# Side-chain substitutions in a minibinder for a bacterial DUF4440 protein

The target was a bacterial DUF4440 domain-containing protein, and the binder was a 63-residue minibinder. All structures and outcomes described here were computed, and none was measured by experiment.

Target sequence: MPATSPAEMHLRFAEAFNRGDRESLLALYEPEATYVAGPEQLATGTAQLSAAFQQLLALKGHLALDTRFVSQCGDLALLIGDWSLTGAGSDGKAMVLHGNSVQVARRQADGSWRFVIDIPSGERILR

Starting binder sequence: MNPIQRQLAARLLEALDEVNDDIENGEASEEERDLFVEWFLDAVGEHREEFLRAYERRLRRRR

This is the structural model for those sequences.
């Protein structure tokens, strides 16, 4: 289900993520969107994004994603969210990750919204 | 800037060209655009001065 406003994008992302729906996740991104998959890992384009999301979904975690800030400027929107991912880690121990996402979205010709830039940032809880 | 930061800056600058068109059409304002840039740079926290110089060069081209 497409996002029809910037404010819906985090809801649509979390719904698709939590049901494991990689195709719906990809539909929230422009085909040439830039996604920062890790500290020095950039995924650009549908194939690289699909691979990145396959890895994230393989964690079998539950995503909570709250919008902290949305600022729309014409056909662009800046979204900042707080997210947490909880579940079992690869060794069976509880996994908890948190982060602040920074995203830029763009309105499409059909009125839907898609991400152009997505920086999950992934702040570590442990220091 | 490292290569990732350079690609992010280029992508944002390309997207901002559409906002400049929105301003000429009355669908956005310069204040909204400048705030958008400021919020993005504050959120990502890196190479603010270099990005601002590139951003200002694009504004001069478009006015």

The site lay mainly on the target's strands, where Val36, Leu42, Phe69, Leu76, Leu78, Val102, Val104, Ile117 and Ile119 offered a nonpolar surface. Beside them were Cys73, a loop bearing Gly74 and Asp75, and the positively charged Arg106. The binder met this surface with two helices. Each variant was built from, and compared with, the best design up to that point, called the working design. All substitutions were in the binder.

1. D22E + F36Y. Asp22, in helix 1, touched target Gly74 and hydrogen-bonded to the backbone of Asp75, while Phe36, in helix 2, lay against target Cys73, Leu76, Ala77, Leu78 and Val104. Predicted affinity rose sharply, and this variant became the working design. The pose shifted, Glu22 added a contact with Cys73, and Tyr36 formed hydrogen bonds to the backbone of Ala77 and Leu78. Tyrosine probably suited the site by combining ring packing with a hydroxyl for the strand's backbone, although the two substitutions shared the credit.

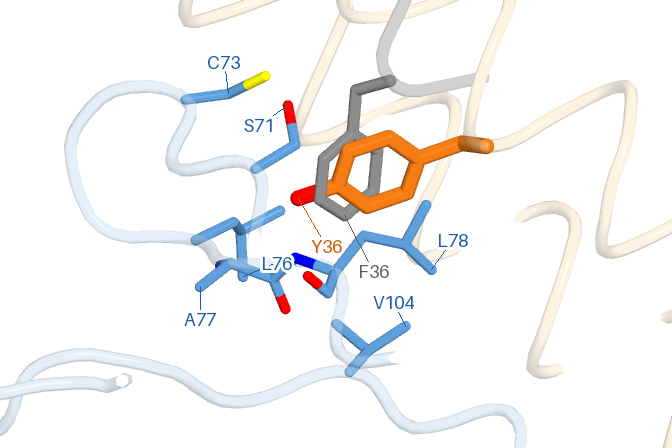
F36Y near target Cys73, Ala77 and Leu78, with the old side chain gray, the new one orange and target residues blue. Each close-up shows one of several predicted models, with close polar atoms joined by dashes; only those that persist from model to model count as bonds in the text.

2. L35S + E46Q. Leu35, in helix 2, only grazed target Ser71 and Leu78, and the loop residue Glu46 had no lasting partner. The variant ranked much lower and could not be placed reliably on the target. Serine removes nonpolar surface and favors helices less than leucine, but such sparse contacts did not explain the size of the loss.

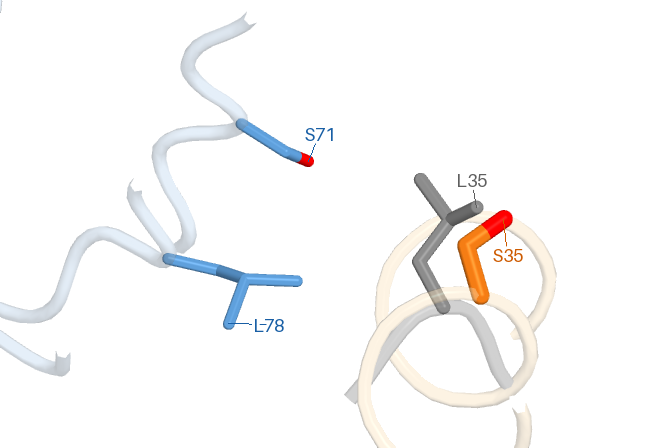
L35S overlaid on the working design's pose, beside target Ser71 and Leu78.

3. E18N + Y36R. Glu18, in helix 1, touched target Leu76 and formed a salt bridge with Arg106; Tyr36 supplied its ring contacts and backbone hydrogen bonds. The pair was predicted to weaken binding greatly, and no dependable pose emerged. Arginine probably fitted poorly because it brought a charge among nonpolar side chains, though the change at position 18 may also have mattered.

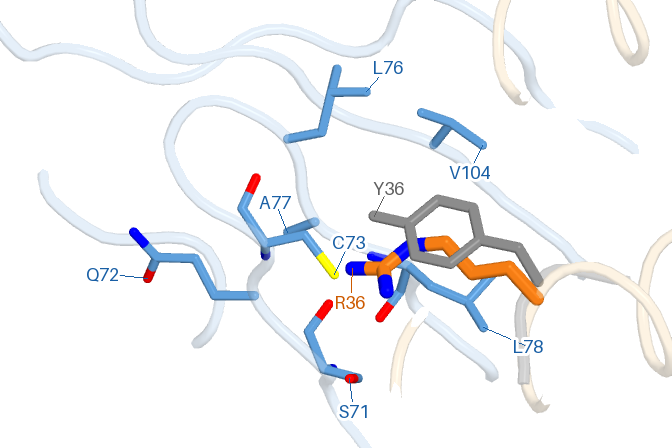
Y36R superimposed on the earlier pose, with target Ser71, Cys73, Leu78 and Val104.

4. N2A + A15H. Asn2, near the binder's N-terminus, brushed target Glu40, and Ala15, in helix 1, lightly touched target Leu76 and Ile117. Predicted affinity fell steeply. Ala2 held no regular contact, whereas His15 reached target Val116 and Ile117. A bulky, polar ring may have been awkward in the space that alanine had occupied.

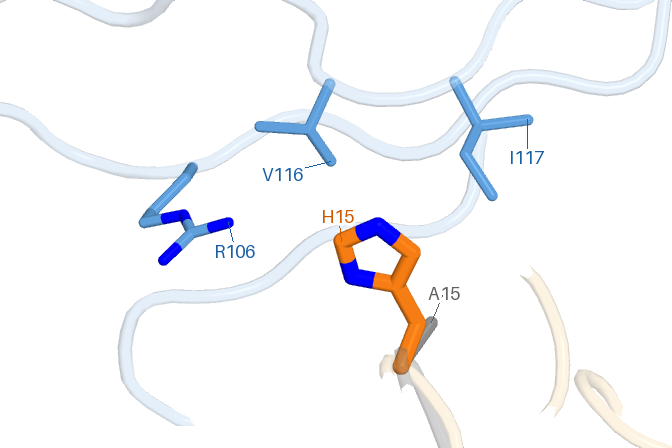
A15H near target Arg106, Val116 and Ile117.

5. L35V + F40M. Leu35 sat at the margin of target Ser71 and Leu78, while Phe40, in helix 2, rested on target Val102 and Val104. This combination was expected to hurt considerably. Val35 reached target Phe69, but Met40 found no stable partner, and binder Trp39 lost target Val102. Flexible methionine probably covered the two valines less well than a rigid ring.

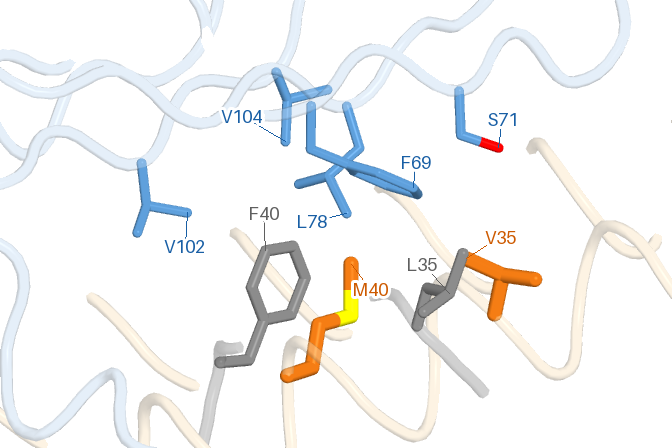
L35V + F40M with target Phe69, Leu78, Val102 and Val104.

6. L12V + L35Y. Leu12, in helix 1, packed against target Ile117, and Leu35 made only its glancing contacts. The variant ranked far below the working design, and its placement was uncertain. Valine may have been too short to reach Ile117, or tyrosine too large for position 35; the pair did not separate these possibilities.

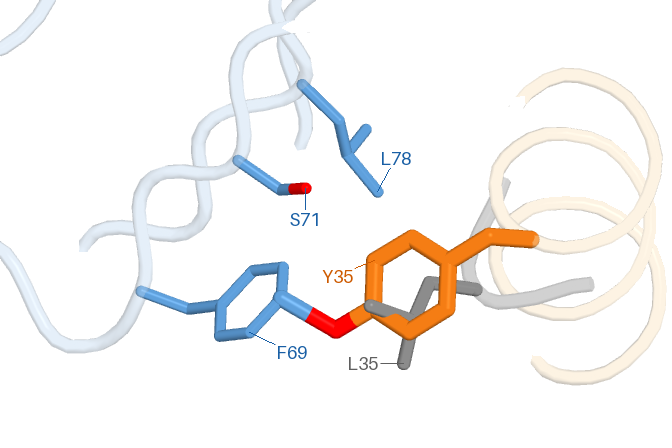
L35Y beside target Phe69, Ser71 and Leu78.

7. Y36K + D42Y. Tyr36 lay against target Cys73, Leu78 and Val104, whereas Asp42, later in helix 2, scarcely reached target Gly122. Binding was predicted to be much weaker, with no trustworthy pose. As in variant 3, a flexible, positive side chain had replaced the tyrosine ring, making position 36 the likelier source of the loss.

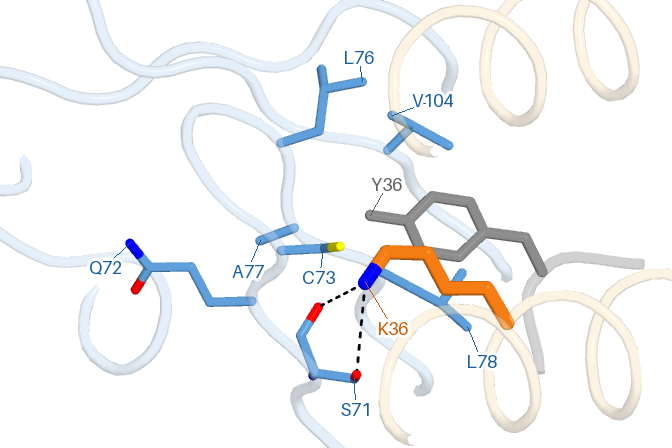
Y36K among target Ser71, Cys73, Ala77, Leu78 and Val104.

8. D42E + G45Q. Asp42 made only its faint contact with target Gly122, and Gly45, in the loop after helix 2, had no consistent partner. Predicted affinity dropped markedly, and the binding position was left unresolved. The contacts offered no explanation. Glycine allows backbone angles that other residues resist, so the loop may have depended on it.

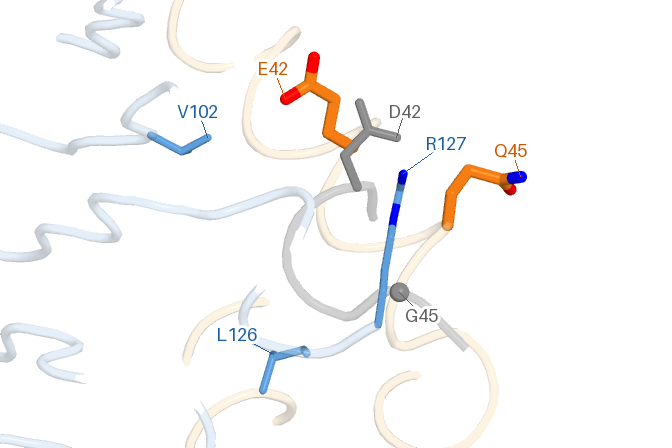
D42E + G45Q overlaid on the earlier pose, with target Val102, Leu126 and Arg127.

9. E32V + G45V. Binder Glu32, in helix 2, touched target Cys73, while Gly45 lay outside the interface. The variant ranked much lower. Val32 kept the Cys73 contact and Val45 made none, but binder Leu8 lost target Leu42 and Tyr36 lost target Val104, despite small gains elsewhere. A second poor result without Gly45 suggested a structural role for it, although valine is also a weak helix former at position 32.

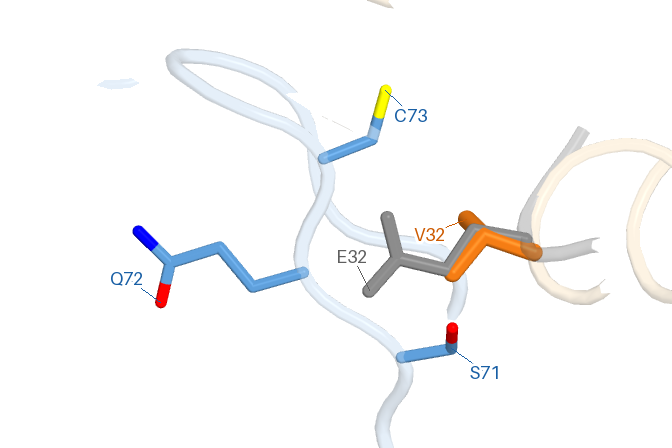
E32V next to target Ser71, Gln72 and Cys73.

10. Y36V + E46G. Tyr36 hydrogen-bonded to the backbone of target Ala77 and Leu78, and Glu46 had no settled contact. The changes were expected to hurt badly, and the model gave no convincing pose. Valine is nonpolar but lacks both the reach and the hydroxyl of tyrosine, so hydrophobicity alone was probably insufficient here.

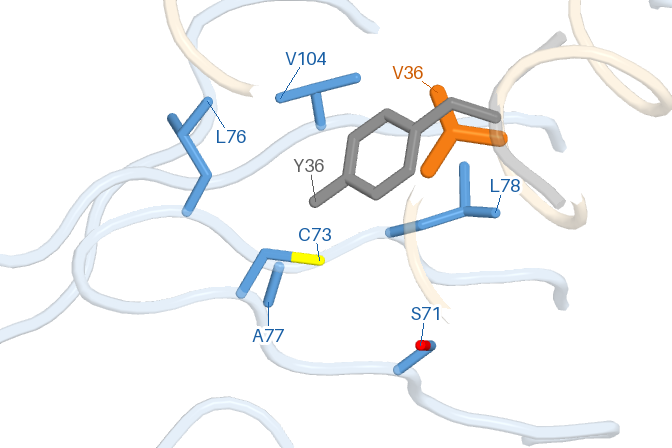
Y36V placed on the earlier pose, with target Cys73, Ala77, Leu78 and Val104.

11. E27G + L35D. Glu27, in the loop between the helices, skimmed target Cys73 and Gly74, and Leu35 skimmed target Ser71 and Leu78. Predicted affinity fell. Asp35 touched target Phe69 while binder Trp39 lost it, and Gly27 barely reached Gly74. A carboxylate against an aromatic ring, or a looser loop, may have outweighed a new salt bridge between binder Asp42 and target Arg124.

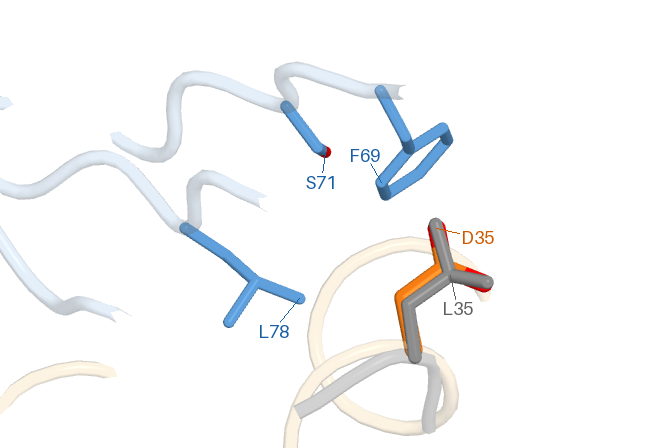
L35D near target Phe69, Ser71 and Leu78.

12. I4F + R11F. In helix 1, Ile4 packed against target Glu40 and Leu42, and Arg11 hydrogen-bonded to target Thr34 while lying along Ile117. The variant was predicted to bind far more weakly and had no well-defined pose. Phenylalanine could not supply arginine's hydrogen bond, and two added rings may have crowded this end of the interface.

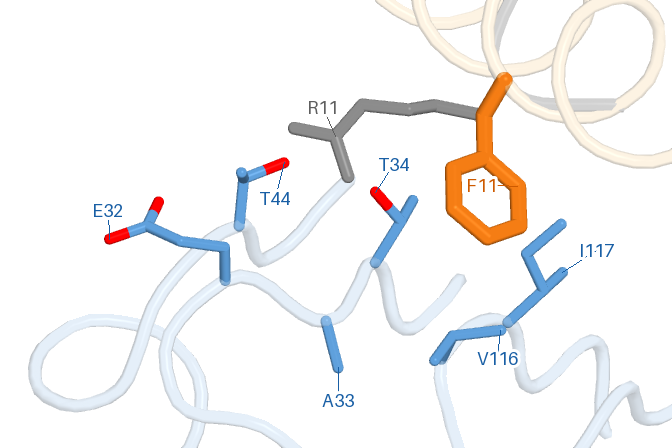
R11F superimposed on the earlier pose, near target Glu32, Thr34 and Ile117.

13. D42E + A43Y. Near the end of helix 2, Asp42 and Ala43 just reached target Gly122 and Ile119, respectively. The pair ranked far lower. The binder adopted a different pose, in which neither new residue held a steady contact. Tyrosine may have been too large for position 43, but D42E had also appeared in variant 8 and could not be excluded as a cause.

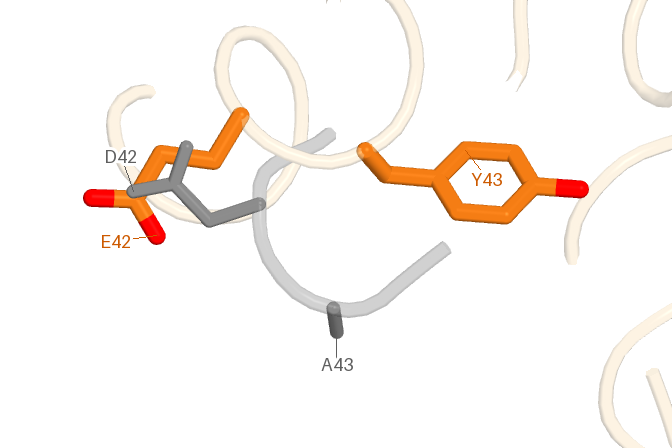
D42E + A43Y, with the earlier binder overlaid on the variant's pose and no target residue near enough to draw.

14. R11V + E18I. Arg11 engaged target Thr34 and Ile117, and Glu18 engaged target Leu76 and Arg106. Predicted affinity declined sharply, and the complex could not be modelled with confidence. Both a hydrogen bond and a salt bridge had been given up, and either loss could have been responsible, though variant 12 had also fared poorly without Arg11.

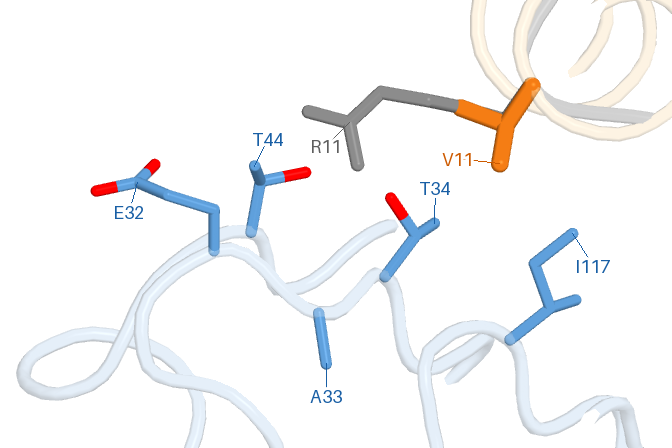
R11V overlaid on the earlier pose, beside target Glu32, Thr34 and Ile117.

15. E18I + L35V. Glu18 touched target Leu76 and paired with Arg106, while Leu35 grazed target Ser71 and Leu78. The combination was predicted to strengthen binding and became the working design. Ile18 kept the Leu76 contact without the salt bridge, Val35 met target Phe69, and Tyr36 gained hydrogen bonds to the backbone of target Ser71 and Leu76 while leaving Val104. Nonpolar packing and a reseated tyrosine probably explained the gain. Because both substitutions were tolerated here, their earlier partners, F40M and R11V, were the likelier liabilities in variants 5 and 14.

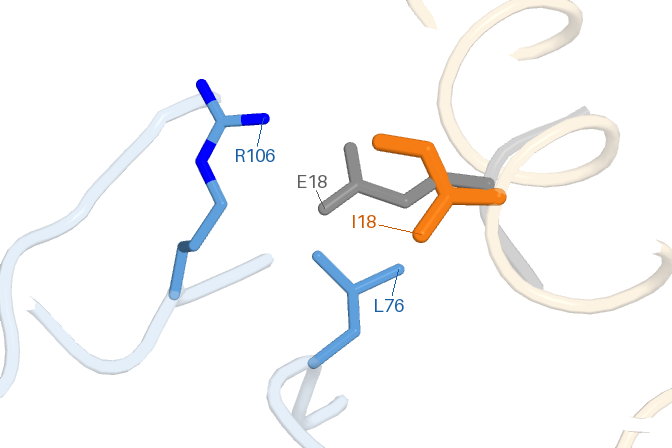
E18I with target Leu76 and Arg106.

16. E22Q + E32R. Glu22 lay near the like charge of target Asp75, and binder Glu32 rested against target Cys73. The variant ranked much lower, with no reliable placement. Removing a possible repulsion was therefore not enough in this pair. The contacts did not explain the loss, though reversing the charge at position 32 may have disturbed the binder's own helices.

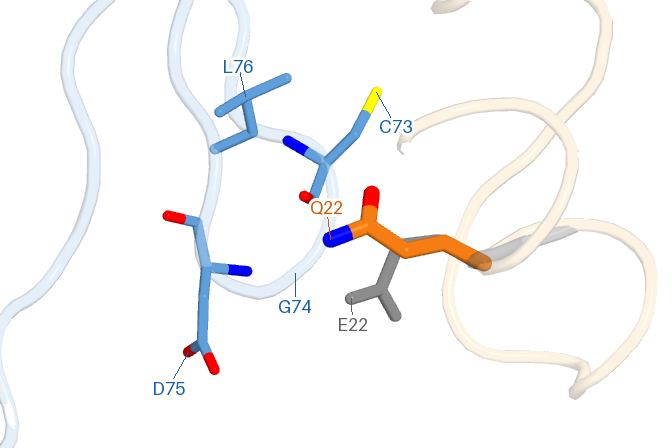
E22Q placed on the earlier pose, near target Cys73, Gly74 and Asp75.

17. Q7Y + W39H. Gln7, in helix 1, touched target Leu42, and Trp39, in helix 2, covered target Leu78, Ile80 and Val102. These substitutions were expected to hurt. Tyr7 retained Leu42, while His39 kept Leu78 and Ile80 but exchanged Val102 for target Phe69. The smaller, more polar ring probably buried this nonpolar patch less effectively.

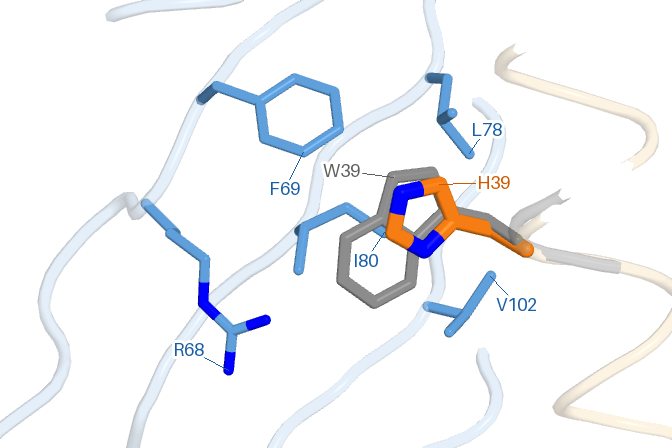
W39H among target Phe69, Leu78, Ile80 and Val102.

18. I18A + Y36H. Ile18 packed against target Leu76; Tyr36 touched target Cys73, Ala77 and Leu78 and hydrogen-bonded to the backbone of Ser71, Leu76 and Leu78. Predicted affinity fell substantially. Ala18 hardly reached Leu76, and His36 kept only the hydrogen bond to Ser71 and lost Cys73. Binder Trp39 and Phe40 both left target Val102. Histidine was probably too short to stand in for tyrosine, with reduced packing at position 18 a possible further cost.

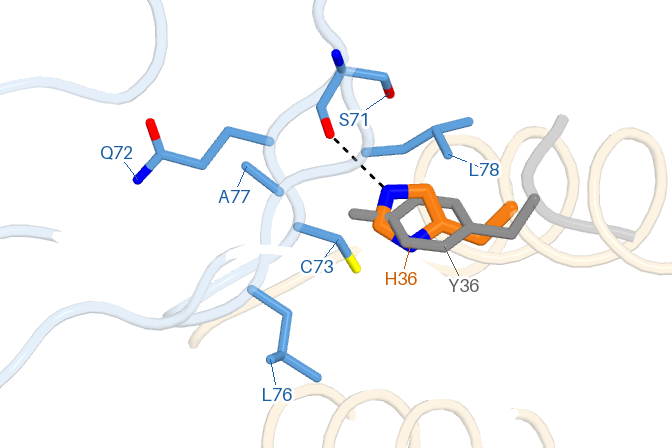
Y36H with target Ser71, Cys73, Leu76, Ala77 and Leu78.

19. A15M + A28E. Ala15 lightly touched target Leu76, Val104 and Ile117, and the loop residue Ala28 sat against target Cys73. The variant ranked lower. Met15 packed against all of alanine's neighbors and target Val116, and Glu28 kept Cys73. However, binder Glu32 lost Cys73, Phe40 lost target Val102, and binder Arg48 approached the like charge of target Arg124. As with His15, extra bulk may have gained local contacts at the expense of the overall fit.

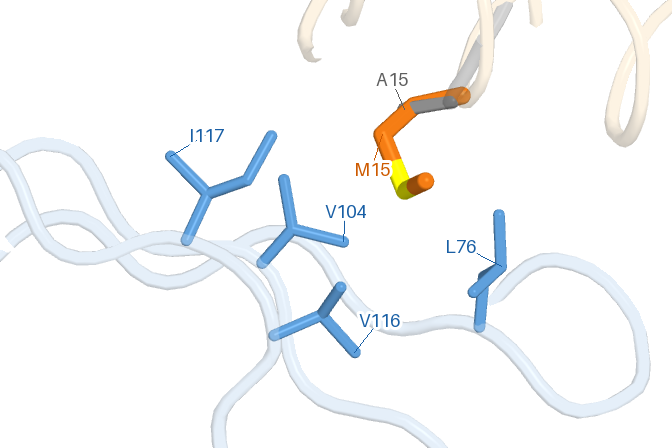
A15M near target Leu76, Val104, Val116 and Ile117.

The best design overall was variant 15, which carried E18I + D22E + L35V + F36Y. It ranked far above the starting design, and its interface was predicted with confidence.

Final binder sequence: MNPIQRQLAARLLEALDIVNDEIENGEASEEERDVYVEWFLDAVGEHREEFLRAYERRLRRRR

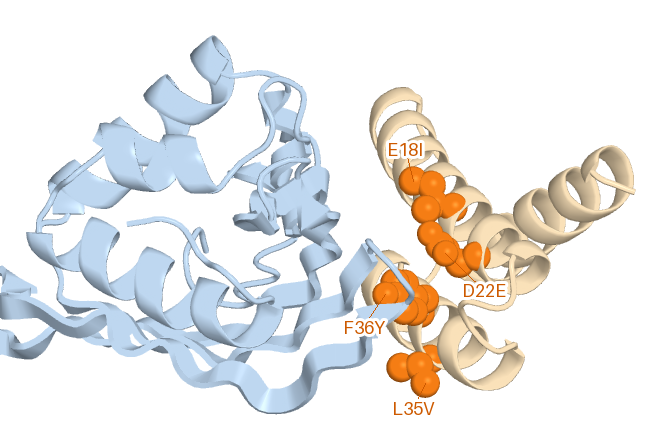
The final complex, with the target pale blue, the binder pale orange and side chains that differ from the start shown as orange spheres.

Since substitutions were always made in pairs, the preferences of individual positions remained inferences. The predictions most consistently favored tyrosine at binder position 36, with its ring against target Cys73, Ala77 and Leu78 and hydrogen bonds to the nearby backbone. Variants with arginine, lysine, valine or histidine there all ranked much lower. Helix 2 also favored large aromatic residues at positions 39 and 40, covering target Leu78, Ile80, Val102 and Val104, and a compact nonpolar residue at 35, facing target Phe69.

In helix 1, the predictions favored keeping Ile4, Leu8 and Leu12 against target Leu42, Val36, Ile119 and Ile117, together with Arg11 for its hydrogen bond to target Thr34. Isoleucine at 18 suited target Leu76, and the salt bridge to target Arg106 appeared dispensable. Glutamate at 22 was tolerated despite the nearby target Asp75. The predictions disfavored added bulk at binder positions 15 and 43, polar or bulky residues at 35, and replacement of Gly45, even though that glycine had no steady contact with the target.